The target was a bacterial HigB family toxin from a type II toxin-antitoxin system.

Target sequence: MRVIARRTLTQFVESPDGKKGQVALKAALDTWFHEVSKADWKSMSDVRKRYAHASIINAERIVFNIKGNDYRLIVAADFMRSIVWIKWIGTHRDYDRIDAATVEHE

Starting minibinder sequence: QNESNLSEAERESLRKFIRELKKHLRDEIRHGDYSPAQRAYLKSVLEAAEKSGLLKAFALLIAAIGFIEAAQ

Predicted starting complex, target first:
Amino acid sequence: MRVIARRTLTQFVESPDGKKGQVALKAALDTWFHEVSKADWKSMSDVRKRYAHASIINAERIVFNIKGNDYRLIVAADFMRSIVWIKWIGTHRDYDRIDAATVEHE
Amino acid sequence: QNESNLSEAERESLRKFIRELKKHLRDEIRHGDYSPAQRAYLKSVLEAAEKSGLLKAFALLIAAIGFIEAAQ
């Protein structure tokens, strides 16, 4: 999959909330990014084979758990074009206040 | 152009995809760590895509994404 945009992840690692996760958050996000970049997902079934605990919100939106349960990563998958759009990343607490189906990255 | 051969559903899908690619390209131009020449290239592609039909805009934007990936 082509993941857009890696800079969203690197900016979050450097943010106040990301710095609390330190090296472990960076390692978890780097692992996620490299695995997804190498993956050839054709459907949500393929996503769940690798990420059994991912939440499927709708036909395109997926929520991943990052660094155990500390962080949430929301993406929109386009399986036809092999693209994963990063829509939001934050703490699990902040996740309770957002709409995973509609949030857009600024 | 062969845009007349696309169904309306295909056109709508392509318009949405182009809009999201343009948003990403604008963010890279604004926030990316590029040389002045690289930034000028990306700006020129965005300008050309905005003046083009769907198929040309798609091709231009895909080339720009490839450039961004190679530069990182």

Every structure and every effect on binding described here came from computation, not from experiment.

The first design changed L to Y at position 21, in helix 1 of the binder, where the leucine rested against target W85. Introducing this substitution left the predicted affinity essentially unchanged. The tyrosine kept that contact and reached target I4, while binder K23 lost a hydrogen bond to the backbone of target H105. Gain and loss may have cancelled, and the starting sequence remained the parent.

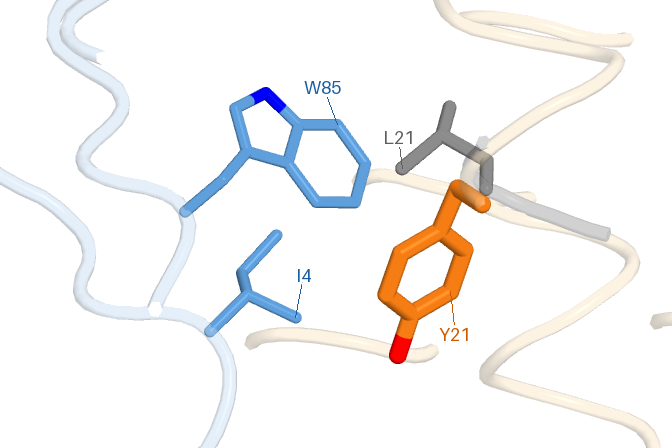
L to Y at position 21 beside target I4 and W85, with the old side chain gray, the new one orange and target residues blue. Each close-up shows one of several predicted models, with close polar atoms joined by dashes; the discussion ignores those that don't recur across predictions.

Changing E to F at position 20 replaced a glutamate that lay against target W85 and formed a salt bridge with target K87. This variant's modelled grip was no tighter or looser than before. The ring touched target I4, W85 and H105, which probably offset the loss of the salt bridge and of hydrogen bonds from binder S13 and K23. The parent was kept.

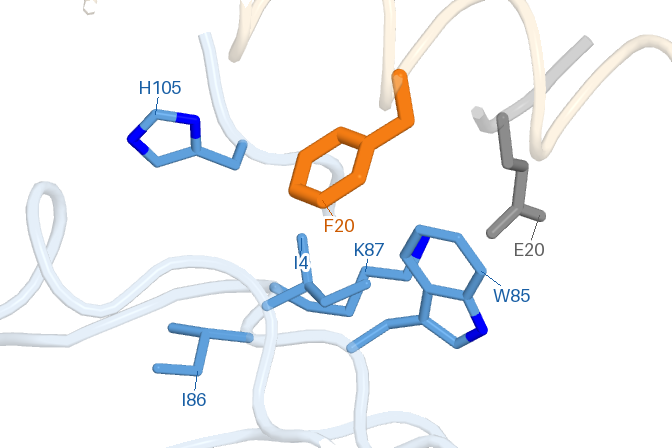
E to F at position 20, with target I4, W85, K87 and H105.

The next design substituted D to H at position 27, a helix 1 site with no stable target contact. The computed strength of binding shrank, and the substitution was discarded. The variant could not be placed reliably on the target, so no contacts could explain the decline.

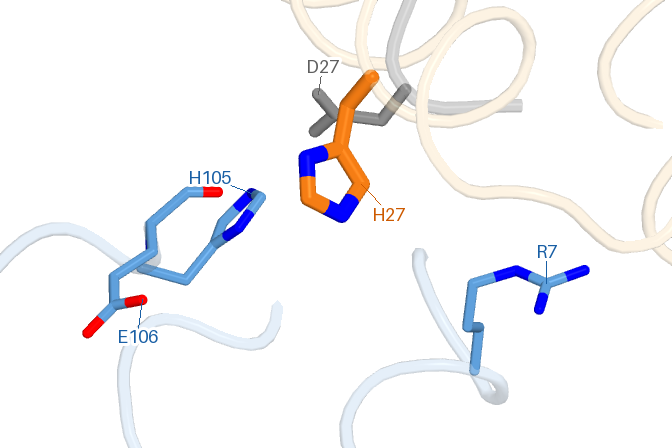
D to H at position 27, with target R7, H105 and E106.

R to K at position 11 altered another helix 1 residue that lacked a lasting contact with the target. Introducing it left the expected affinity about the same, and the parent stood. The lysine likewise found no partner and preserved the positive charge.

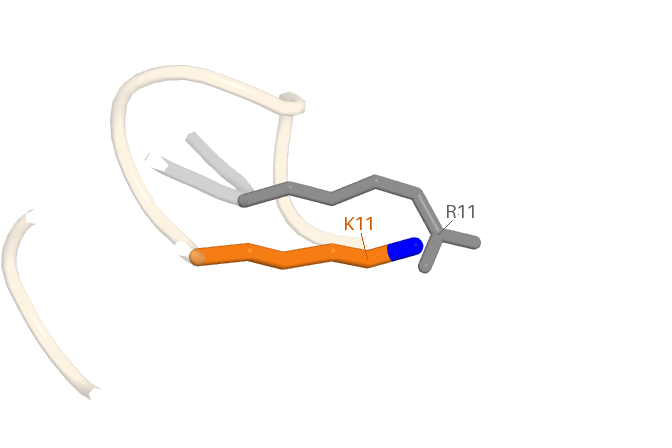
R to K at position 11, with no target residue near enough to show.

K to R at position 16, also in helix 1, replaced a lysine that formed a salt bridge with target E60. The variant's predicted grip matched that of the parent, which was retained. The arginine only grazed E60, suggesting that the bridge had contributed little.

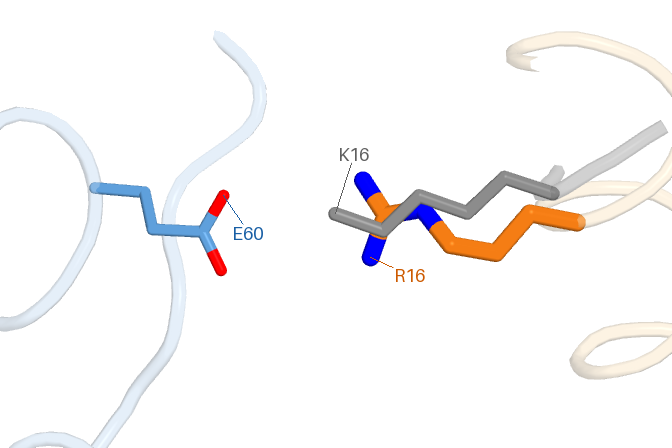
K to R at position 16, with target E60.

Farther along helix 1, H to F at position 31 replaced a histidine that just brushed target R7. The modelled strength of binding persisted. The phenylalanine made equally marginal contact, apparently too little for the type of ring to matter, and it was not adopted.

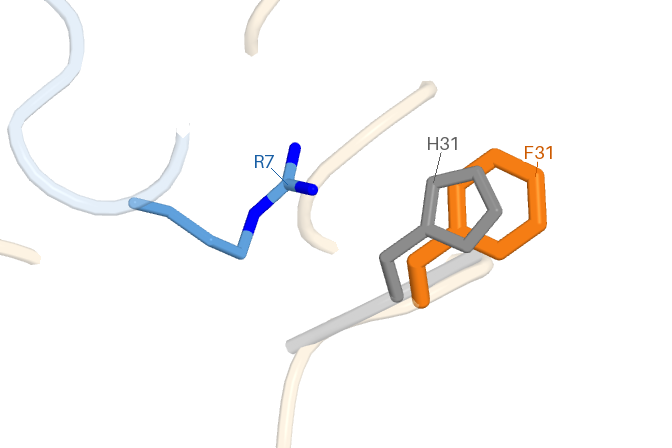
H to F at position 31, with target R7.

S to W at position 13 put a bulky ring in place of a helix 1 serine that was hydrogen bonded to target R81. Introducing it decreased the predicted affinity, so the serine stayed. No dependable bound arrangement emerged, leaving crowding near R81 as only a possible explanation.

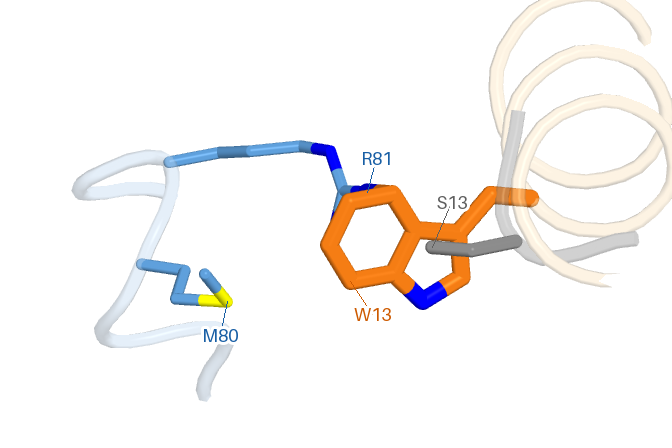
S to W at position 13, with target M80 and R81.

One helical turn along, F to T at position 17 removed a ring that lay against target R81, I83 and W85. This variant's computed grip was far tighter than before, and it became the parent. The threonine touched R81 and hydrogen bonded to it, although binder E69 lost its salt bridge with target R2. A small polar side chain probably suited the space beside the charged arginine better than a large hydrophobic one.

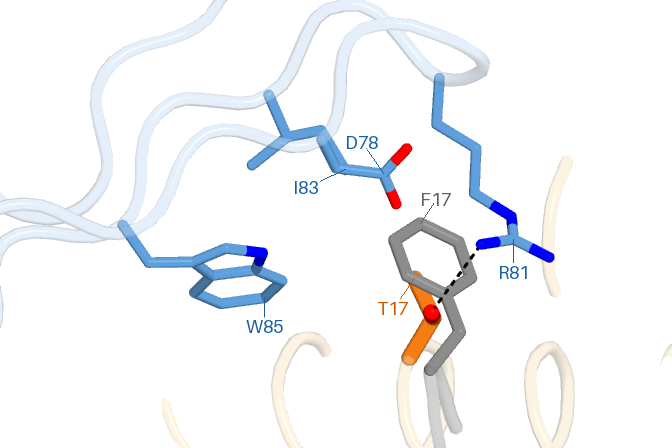
F to T at position 17, with target D78, R81, I83 and W85.

In helix 3, I to F at position 65 enlarged a side chain that rested on target R2 and I4. The predicted strength of binding grew, and the substitution was carried forward. The phenylalanine kept both partners, while binder L21, H24 and F58 gained contacts with target I4, W85 and I83, respectively. The larger side chain may have seated both helices more snugly on the target's strands, outweighing the loss of the hydrogen bond from binder T17.

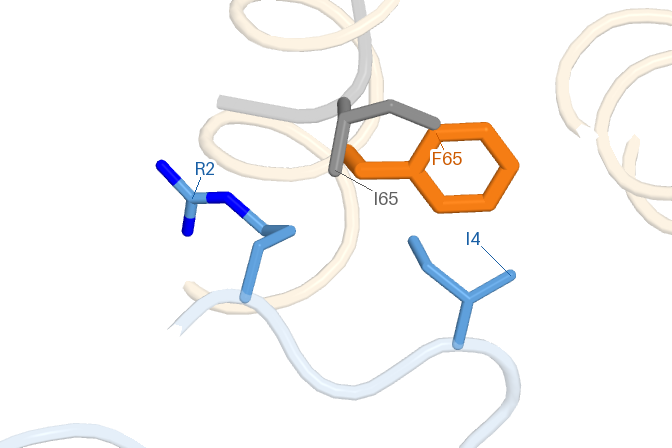
I to F at position 65, with target R2 and I4.

E to H at position 28 replaced a helix 1 glutamate that formed a salt bridge with target R7. Introducing it greatly decreased the modelled affinity, and the parent was kept. The histidine lay against R7 without pairing charges, and new contacts, including a salt bridge from binder D27 to the same arginine, did not compensate. Negative charge at position 28 itself therefore appeared important.

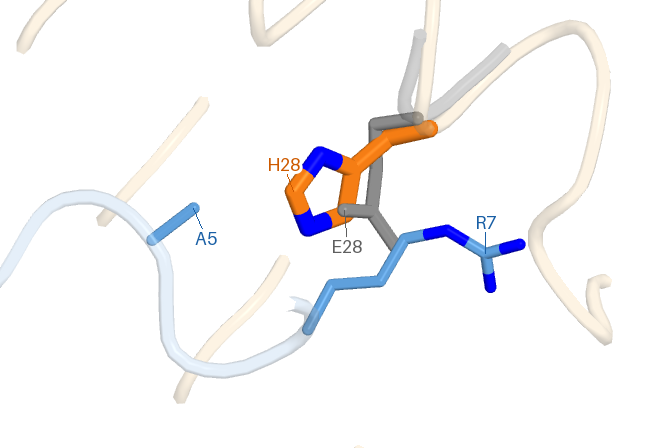
E to H at position 28, with target A5 and R7.

E to N at position 69 shortened a helix 3 residue that, in this parent, again formed a salt bridge with target R2 and also touched target F33. The variant's expected grip was tighter than before, making it the new parent. N69 stayed against F33, hydrogen bonded to the backbone of target V3 and used its own backbone to bond with target R6. Binder Q72 also gained packing and a backbone hydrogen bond with R6. The shorter side chain plausibly let the end of the helix settle against the target.

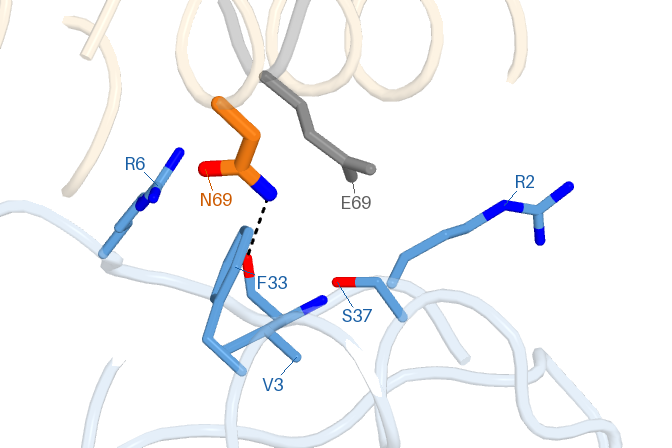
E to N at position 69, with target R2, V3, R6 and F33.

D to W at position 27 replaced an aspartate that by now formed a salt bridge with target R7. The computed strength of binding persisted, and so did the parent. The tryptophan leaned on R7 while binder E28 lost its packing there, so the design seemed to trade contacts of similar worth.

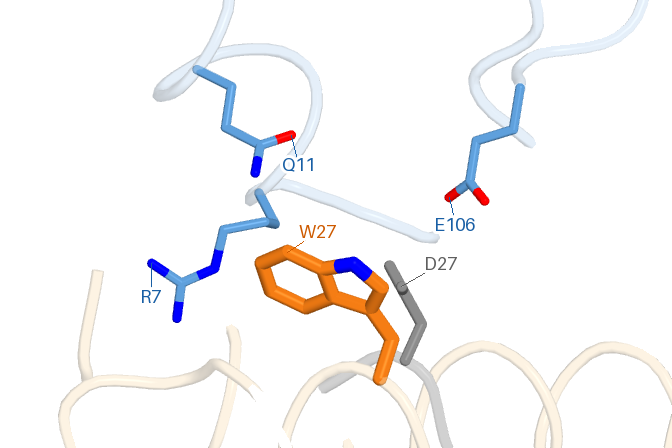
D to W at position 27, with target R7, Q11 and E106.

S to N at position 52 changed a binder loop residue with no regular partner on the target. Introducing it left the predicted affinity much as it was. The asparagine also made no lasting contact, which probably explained the indifference, and it was not retained.

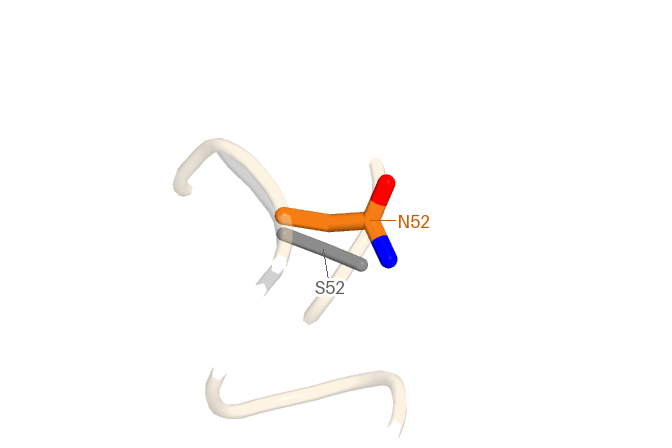
S to N at position 52, with no target residue close enough to show.

N to D at position 69 placed a charge on the residue that engaged target V3, R6 and F33. The variant's modelled grip was neither tighter nor looser, and the parent kept its asparagine. The aspartate still touched F33 and formed a salt bridge with target R2, which may have made up for the hydrogen bonds lost here and at binder Q72.

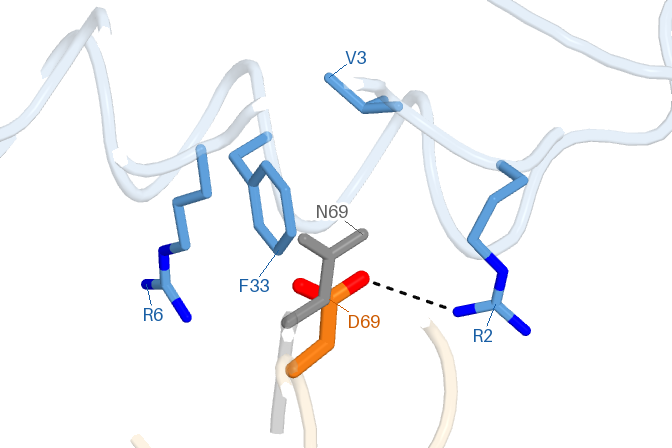
N to D at position 69, with target R2, V3, R6 and F33.

N to T at position 69 exchanged the same asparagine, with its bonds to target V3 and R6, for a side chain branched near the backbone. The predicted strength of binding shrank, and the design was set aside. The threonine kept only the contact with target F33, and binder Q72 lost its hydrogen bonds to target R6 and R7. Unlike aspartate, it offered no salt bridge in return, a likely reason for the difference.

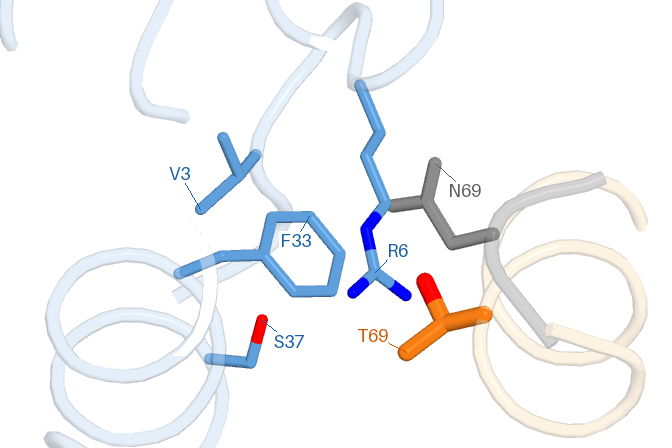
N to T at position 69, with target V3, R6, F33 and S37.

D to N at position 27 removed the charge that paired with target R7. Introducing it left the computed affinity essentially unchanged, and the parent stood. The asparagine scarcely reached R7, so this salt bridge appeared dispensable, as the tryptophan design had also implied.

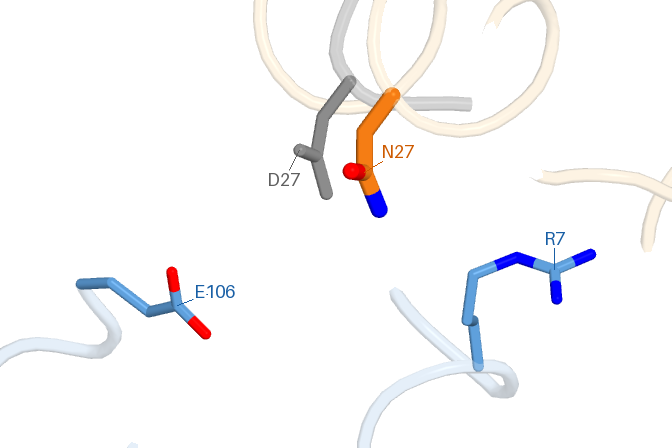
D to N at position 27, with target R7 and E106.

E to D at position 28 shortened the glutamate that both lay against target R7 and paired with its charge. The variant's predicted grip was about the same as that of the parent, which was kept. The aspartate preserved the salt bridge, although packing on R7 was lost both here and at binder Q72. Together with the histidine design, this suggested that charge mattered more than length.

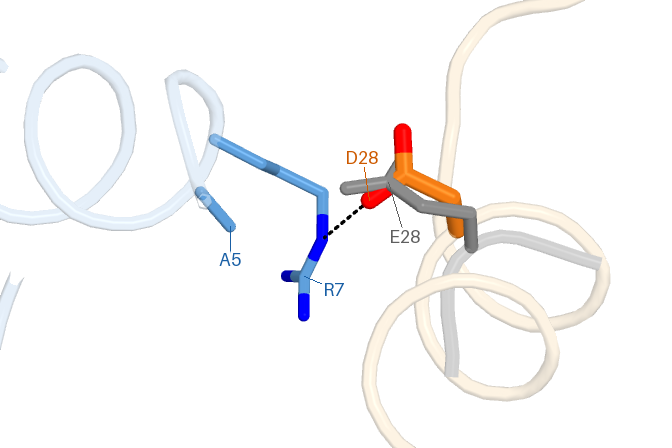
E to D at position 28, with target A5 and R7.

The best design combined F to T at position 17, I to F at position 65 and E to N at position 69. Its interface was modelled with confidence, and it was predicted to bind far more strongly than the starting sequence.

Final sequence: QNESNLSEAERESLRKTIRELKKHLRDEIRHGDYSPAQRAYLKSVLEAAEKSGLLKAFALLIAAFGFINAAQ

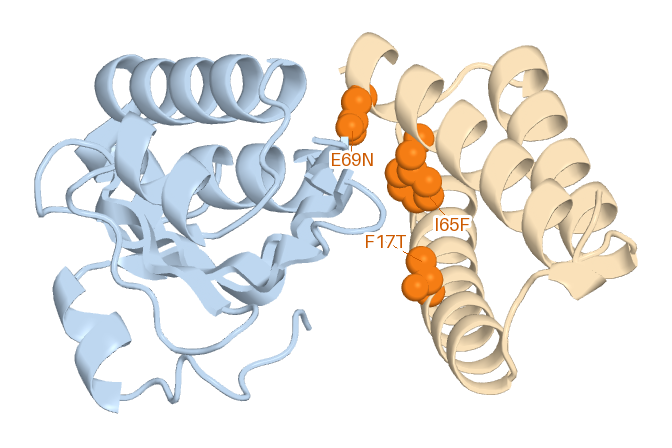
The whole final complex, with the target pale blue, the binder pale orange and the substituted side chains as orange spheres.

The predictions favored a binder that laid helices 1 and 3 across target I4, I83 and W85, covering them with binder E20, L21, H24, F58, I62 and F65. At position 65, an aromatic ring did better than isoleucine. Around this patch they favored small polar residues at positions 13 and 17 beside target R81, an acidic residue at position 28 facing target R7, and asparagine or aspartate at position 69 against target F33. Positions 11, 16, 20, 21, 31 and 52 tolerated the substitutions tried, and position 27 did not need its charge. The predictions disfavored large aromatic residues at positions 13 and 17, histidine at position 27, glutamate or threonine at position 69, and especially the exchange of the acid at position 28 for histidine.